Client: The target is an anti-sigma factor antagonist from Streptomyces, possibly a single domain of it: MDIDHTRLRPSHTERVVGGTTVVEVRGEIDIFTAVPLLARLDILTAGGRPDVVLDLRPVIFIDCSGLRLLCRTRNRVLARQGRLRLVTGSRRFLRVLRAVRLAGVFEIHPDLPTALFGSVRQNEVQDEVQGEVSATAG

The starting binder is: SDEEELERLMDELLEKLSDIMRKIRLEEEEDEEELEEFERQVREFRKENPELWEEFVRYARRR

Co-folded model of the target and the binder:
């Protein structure tokens, strides 16, 4: 059992699943909880090709600090050729994002398995992208 | 840098929307009137701050 003395902090937890960093956020994302979360996300997105999933399903309140955190993290990830995904089924949260035109900015999934595998259902629907011809012709 | 400017624009936008955001609690299924009022207030913010809004949308939708 790992005791994460530096990460027993209250509003989020981190884990790696299949090479993807999953950050679960709980409770309220406000100026107090957003600061330590931002610090962690900055670290988690400092390398090349960061692959981060923010699981927001346990979030019960979010304010401007939370929205700012989402945009900052996205910008850092994209600048490093990575991928950021949000997990939320909250219709209120989704409408908030849509109203401020952030939903189209983020890749949003209703549950964690979908986010963790990215387009995993793509593989089940199609064996491979036909546009990619083995790439041997490089 | 572009990243710093984008953060400033985002902060300014969200600060002006913060009072509206404070009324949205995700754990409670408030009636749709709160969400509709939030959406209306965002539209009013866009009308009052068209240049700030367009800059925000531009950087938030960079591809």
């Amino acid at each position: 059992m790992d005791i994460d003395h530096t990460r027993l902090r209250p509003s989020h937890t981190e884990r790696v699943v299949g090479g993807t960093t999953v950050v679960e956020v709980r409770g309220e994302i406000d100026i107090f909880t957003a600061v330590p979360l931002l610090a962690r996300l900055d670290i988690l997105t400092a390398g090349g090709r960061p692959d981060v999933v923010l699981d927001l399903r346990p979030v019960i309140f979010i304010d401007c600090s939370g929205l700012r955190l989402l945009c900052r993290t996205r910008n850092r990830v994209l600048a490093r050729q990575g991928r950021l995904r949000l997990v939320t089924g909250s219709r209120r949260f989704l409408r908030v994002l849509r109203a401020v035109r952030l939903a189209g900015v983020f890749e949003i999934h209703p549950d964690l398995p979908t986010a963790l595998f990215g387009s995993v259902r793509q593989n089940e629907v199609q064996d491979e992208v036909q546009g990619e011809v083995s790439a041997t012709a490089g | 840098s572009d990243e710093e400017e984008l953060e400033r624009l985002m902060d300014e936008l969200l600060e002006k929307l913060s009072d509206i955001m404070r009324k949205i609690r995700l754990e409670e299924e408030e009636d749709e009137e709160e969400l509709e009022e939030f959406e209306r207030q965002v539209r009013e913010f866009r009308k009052e701050n068209p240049e700030l809004w367009e800059e925000f949308v531009r950087y938030a939708r960079r591809r």

Where does it sit?

Consultant: Its first helix lies against the target helix bearing C64, L67, R68, C71 and R72. The loop that follows runs beside target I60 and F61, while its second and third helices cover the target's stretch from R92 to L102. All structures and outcomes here are model predictions, with no experimental test behind them.

Client: Take K to P at binder position 23, a loop residue with no lasting hold on the target. Is binding up, down or flat?

Consultant: Up, by prediction, so this becomes the working design. P23 only grazes target F61, I62 and D63, but binder I24 gains a backbone hydrogen bond with target I62, and the first helix picks up target N75 and R80. Proline restricts the backbone, which may hold the loop in a shape that fits.

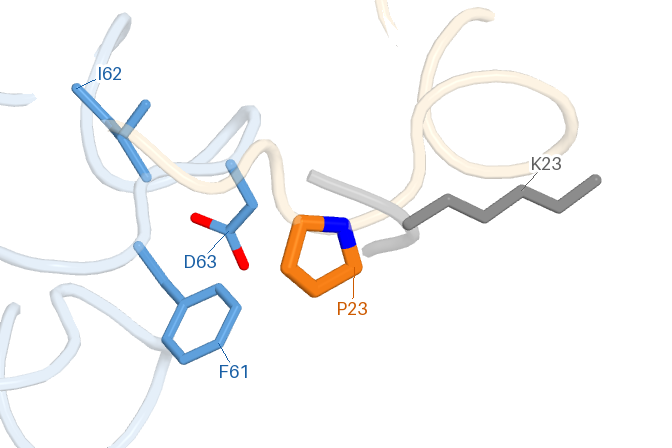
K to P at position 23 near target F61, I62 and D63, with the old binder laid onto the new pose; old side chains are gray, new ones orange and target residues blue. In every panel, a dashed line is a polar contact in that particular model; the description keeps to bonds found in a majority of the models.

Client: How would you describe the impact of R to L at position 62? That arginine, near the binder's end, has a backbone hydrogen bond with target R74.

Consultant: Negligible, the model suggests, and the working design stands. Leucine finds no stable partner, and the bond disappears along with a few contacts elsewhere. They appear dispensable here.

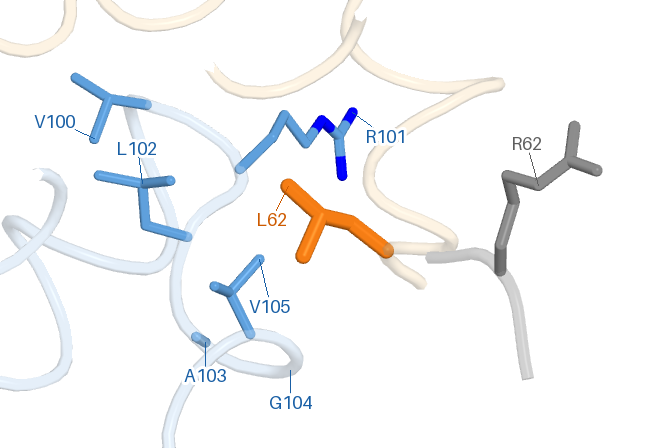
R to L at position 62 near target R101, L102 and V105, with the old binder laid onto the new pose.

Client: Characterise the outcome of R to Q at loop position 25, which rests on target F61 and has a backbone hydrogen bond with target R92.

Consultant: Unchanged predicted binding, so R25 stays. Glutamine preserves both interactions, suggesting that neither needs a positive charge.

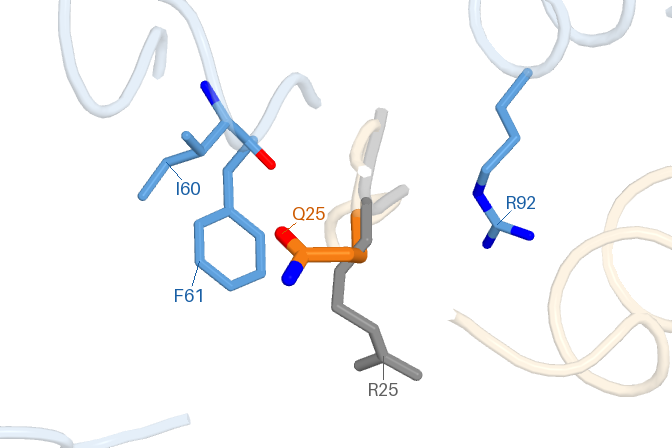
R to Q at position 25, with target I60, F61 and R92.

Client: One design combines E to F at position 30, E to A at 39 and A to G at 60. E30 and A60 have backbone hydrogen bonds with target R92 and R74 respectively, and E39 a salt bridge with target R95. Does it enhance binding?

Consultant: No, predicted binding falls sharply, and the set is dropped. The model cannot place this binder reliably. Removing acids near target arginines could hurt, as could a flexible glycine in the third helix, but their effects cannot be separated.

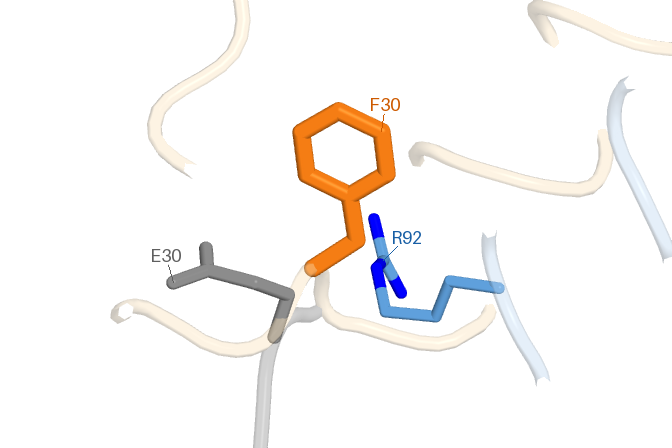
E to F at position 30 near target R92, with the variant laid onto the earlier design's pose.

Client: L to K at position 26: up, down or flat? This loop leucine contacts target I60, I62 and F93, and has backbone hydrogen bonds with I60 and S90.

Consultant: Down, in the prediction, so leucine stays. No trustworthy bound arrangement emerges. The likely trouble is putting a charge among hydrophobic side chains, where it loses water without gaining a partner.

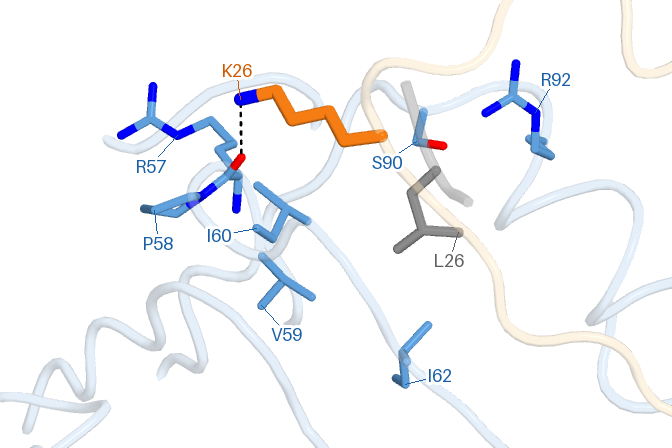
L to K at position 26, with target V59, I60, I62 and S90.

Client: And the impact of L to M at position 26, replacing that same leucine?

Consultant: Probably negligible, by the model, and it is not adopted. Methionine keeps the backbone bonds and nestles among target V59, I60, I62, S90 and F93. A flexible nonpolar chain seems to serve about equally well.

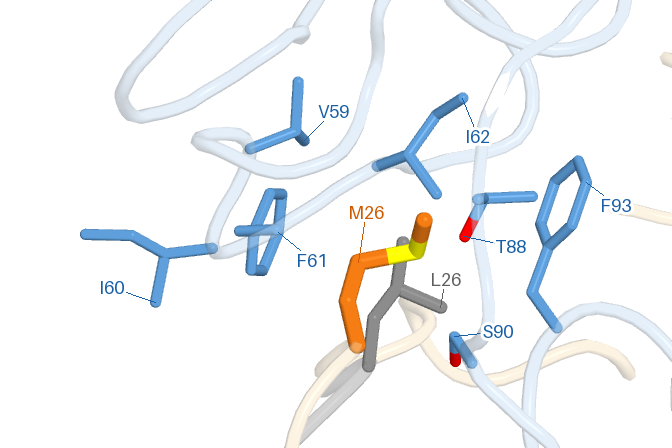
L to M at position 26, with target V59, I60, I62, S90 and F93.

Client: Characterise L to F at position 14, in the first helix, where leucine leans on target C64 and R68.

Consultant: Greatly improved predicted binding, and F14 joins the working design. The ring retains those partners and also reaches target L67 and C71. Its broad face probably fills a hydrophobic stretch of the target helix that leucine only partly covers.

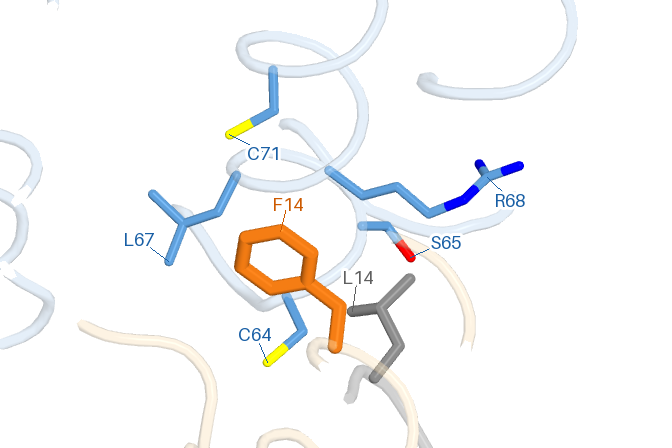
L to F at position 14, with target C64, L67, R68 and C71.

Client: Does M to V at position 10 enhance binding? The methionine, a turn earlier in that helix, touches target C71.

Consultant: No, predicted binding is unaltered, and M10 remains. Valine meets target R68 as well as C71, so a short nonpolar side chain apparently suffices.

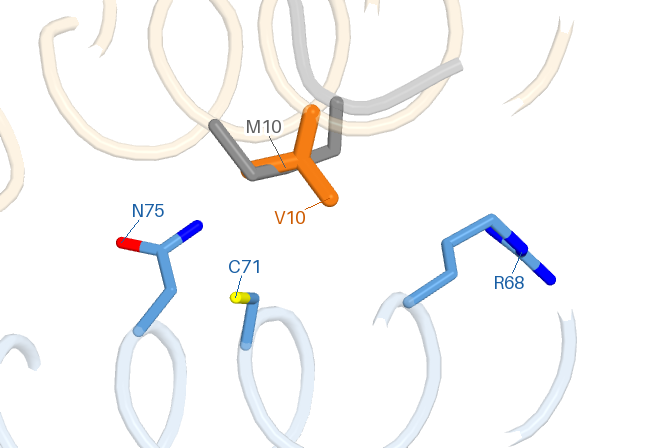
M to V at position 10, with target R68, C71 and N75.

Client: Up, down or flat for L to V at position 26? Leucine now lies against target V59, I60, I62, R92 and F93.

Consultant: Flat, as modelled, so we keep leucine. Valine gives up target I62 and R92 but holds V59, I60, F93 and the backbone bonds. The patch seems to tolerate a smaller hydrophobic residue.

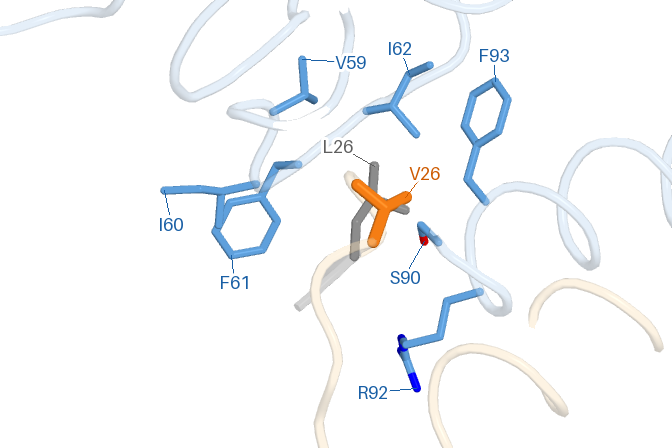
L to V at position 26, with target V59, I60, I62 and F93.

Client: What is the impact of E to L at position 34, Y to S at 59 and R to P at 62 together? E34 forms a salt bridge with target R92, Y59 brushes target R74, and R62 has its backbone bond with R74.

Consultant: Strongly negative, in the model, and none is kept. L34 has no lasting contact, S59 and P62 only skim the target around N75, and the first helix loses target C71, N75 and R80. The missing salt bridge or a distorted end to the third helix could contribute, but no single substitution can be blamed.

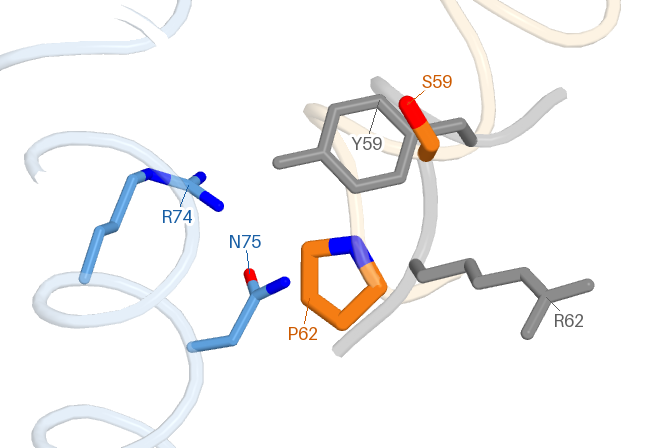
R to P at position 62 and Y to S at 59 near target R74 and N75, with the old binder laid onto the new pose.

Client: Characterise L to V at position 35, a second-helix residue lying against target R92 and R95.

Consultant: Binding is predicted to be unchanged, and L35 stays. Valine touches both arginines, while binder E32 gains a salt bridge with target R92. Leucine's extra length appears unnecessary.

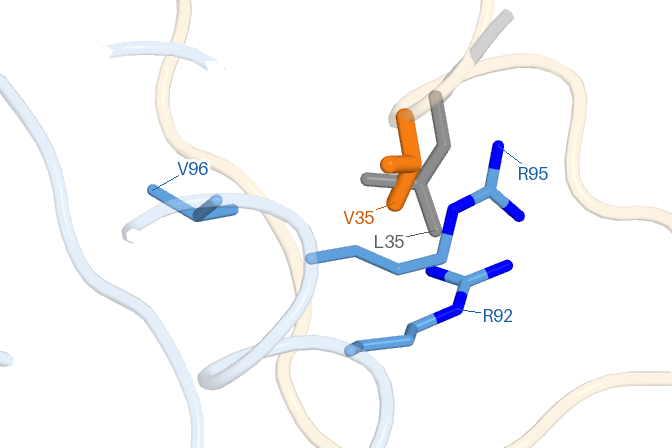
L to V at position 35, with target R92, R95 and V96.

Client: Does A to M at position 60 enhance binding? In the working design this third-helix alanine makes only glancing contact with target R74 and V105.

Consultant: Yes, it is predicted to, and M60 is carried forward. Methionine reaches target C71 and L102 and has a backbone hydrogen bond with R74. Binder R61 also gains a bond to the backbone of target R101, though binder R62 loses its bond with R74. The longer chain probably fills hydrophobic space that alanine leaves empty.

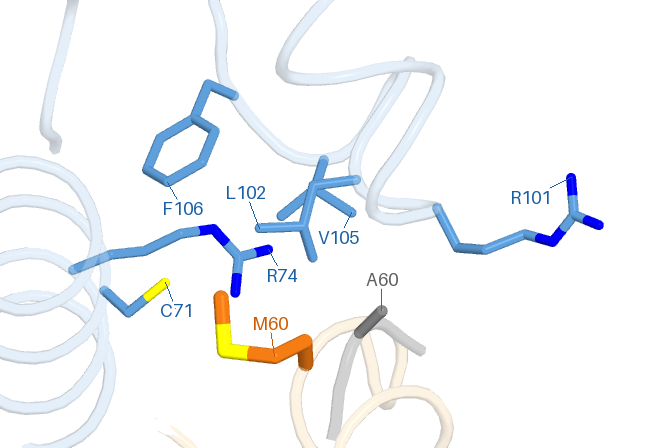
A to M at position 60, with target C71, R74, L102 and V105.

Client: M to R at position 10, where methionine now touches target C71, R72 and N75: up, down or flat?

Consultant: Down, by prediction, so it is set aside. Arginine contacts target R68, C71 and R72, placing its positive charge close to that of R72, and binder E3 loses its bond with target N75. Repulsion would explain why arginine fares worse where neutral valine is tolerated.

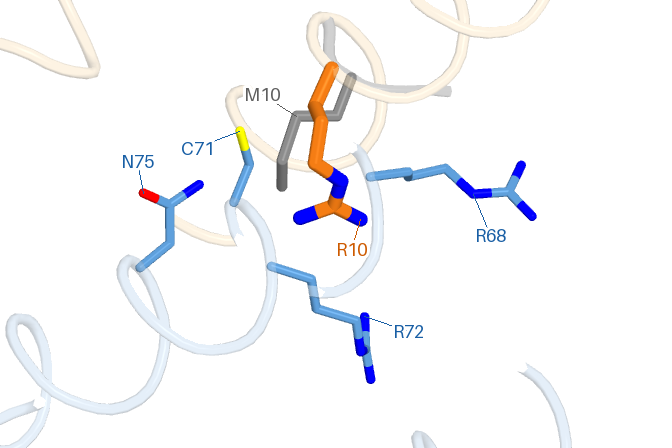
M to R at position 10, with target R68, C71, R72 and N75.

Client: How would you describe L to I at position 26, with leucine currently against target I60, I62 and F93?

Consultant: The computed impact is negligible, and leucine remains. Isoleucine touches target V59, I60, R92 and F93 and preserves the backbone bonds. Given methionine, valine and lysine, nonpolar character seems to matter more here than exact shape.

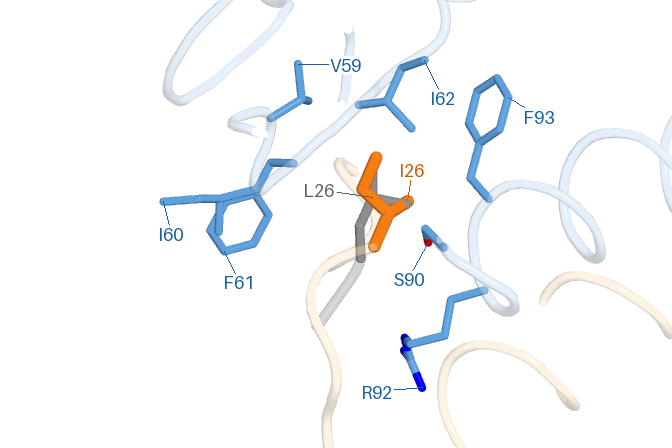
L to I at position 26, with target V59, I60, R92 and F93.

Client: Characterise P to S at position 23, where proline now rests on target D63.

Consultant: Severely impaired predicted binding, so proline stays. Serine makes no steady contact, and the first helix loses its hold from binder E3 to target N75 and A79, and from binder S18 to target C64. Since lysine also fares worse than proline, the ring's rigidity may help position both loop and helix.

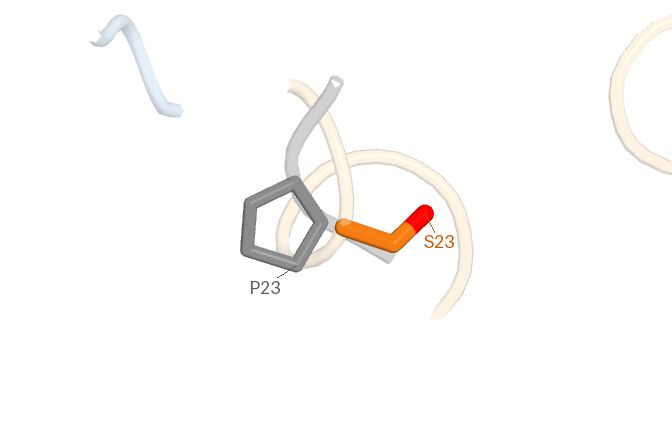
P to S at position 23, with the old binder laid onto the new pose and no target residue close enough to draw.

Client: Consider M to V at position 10, I to V at 24 and W to F at 53. M10 touches target C71, R72 and N75; I24 touches target V96 and pairs its backbone with I62; W53 lies on target V100 and R101. Does this design enhance binding?

Consultant: Yes, in the prediction, and all three enter the working design. V10 meets target R68 and C71, while V24 and F53 keep their predecessors' partners. Binder V57 newly touches target R101, and binder R61 reaches target V105. Smaller side chains may let the third helix settle closer. V10 alone is neutral in an earlier design, but that does not show which substitution helps here.

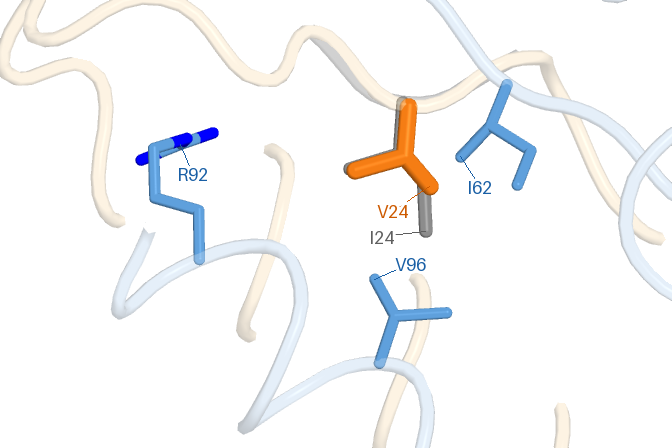
I to V at position 24, with target I62, R92 and V96.

Client: Up, down or flat for E to R at position 3, L to F at 35 and R to H at 61? E3 has a salt bridge with target R80, a backbone bond with N75 and contact with A79. L35 touches target R92 and R95. R61 bonds to the backbone of target R101 and A103 and touches V105.

Consultant: Down, as computed, and the set is dropped. R3 retains only target A79, H61 loses A103, and F35 adds V96, while binder E34 loses its salt bridge with target R92. Reversing a charge near target R80 is a plausible cost, though it is not isolated.

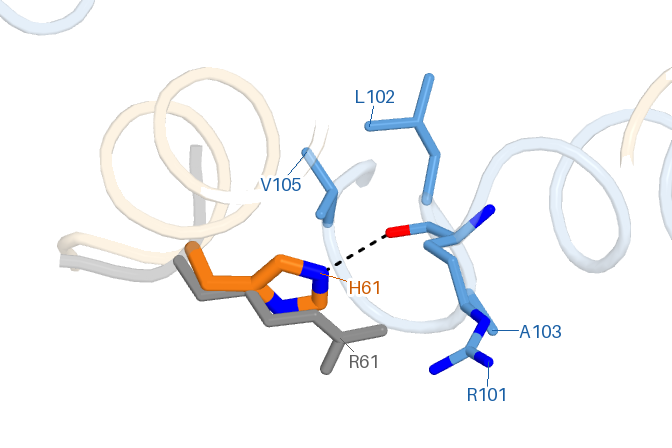
R to H at position 61, with target R101, A103 and V105.

Client: And the impact of L to R at position 6, R to K at 25 and R to A at 63? L6 touches target N75, R25 has its contacts with target F61 and R92, and R63 just grazes target R74 and L78.

Consultant: Negative, the model indicates, so the working design stands. R6 still meets target N75, K25 keeps its bond with R92 but leaves F61, and A63 has no stable partner. Binder E3 loses its bond with target N75. Another positive charge near this arginine-rich helix may hurt, but the contacts do not single out a cause.

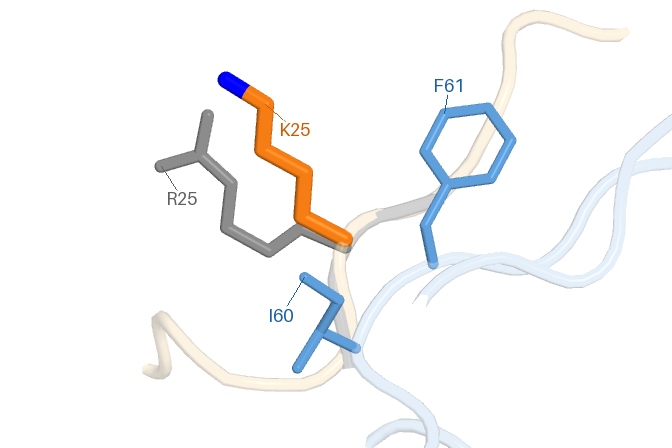
R to K at position 25, with target I60 and F61.

Client: Which design is best overall?

Consultant: The one carrying V10, F14, P23, V24, F53 and M60. It is predicted to bind far better than the start, with a confidently modelled interface: SDEEELERLVDELFEKLSDIMRPVRLEEEEDEEELEEFERQVREFRKENPELFEEFVRYMRRR

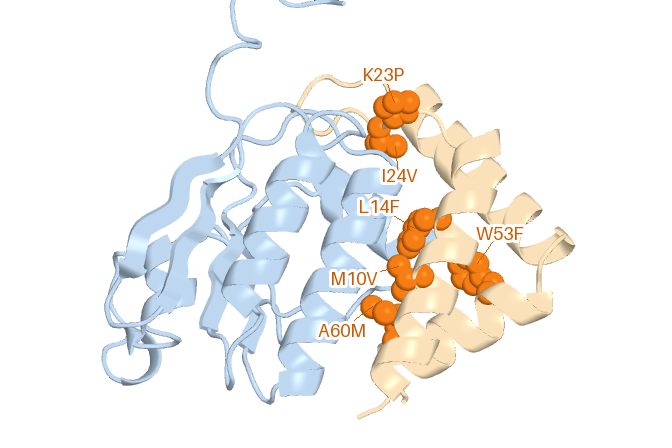
The whole final complex, with the target pale blue, the binder pale orange and side chains that differ from the start as orange spheres.

Client: So what does this target want from a binder?

Consultant: The predictions favor hydrophobic coverage of target C64, L67, C71 and L102, with an aromatic ring at binder position 14, methionine at 60 and a nonpolar residue at 10. In the loop they favor proline at 23, backbone pairing from 24 and 26 to target I62 and I60, and a hydrophobic side chain of almost any shape tried at 26. Binder F38, V42 and F53 cover target V96, A99 and V100.

Around that core, binder acids at 3, 7, 11, 32, 34 and 39 pair with target arginines and look worth keeping, although none is changed on its own. The predictions argue against a positive charge at binder position 10 or 26, and against giving up the proline at 23.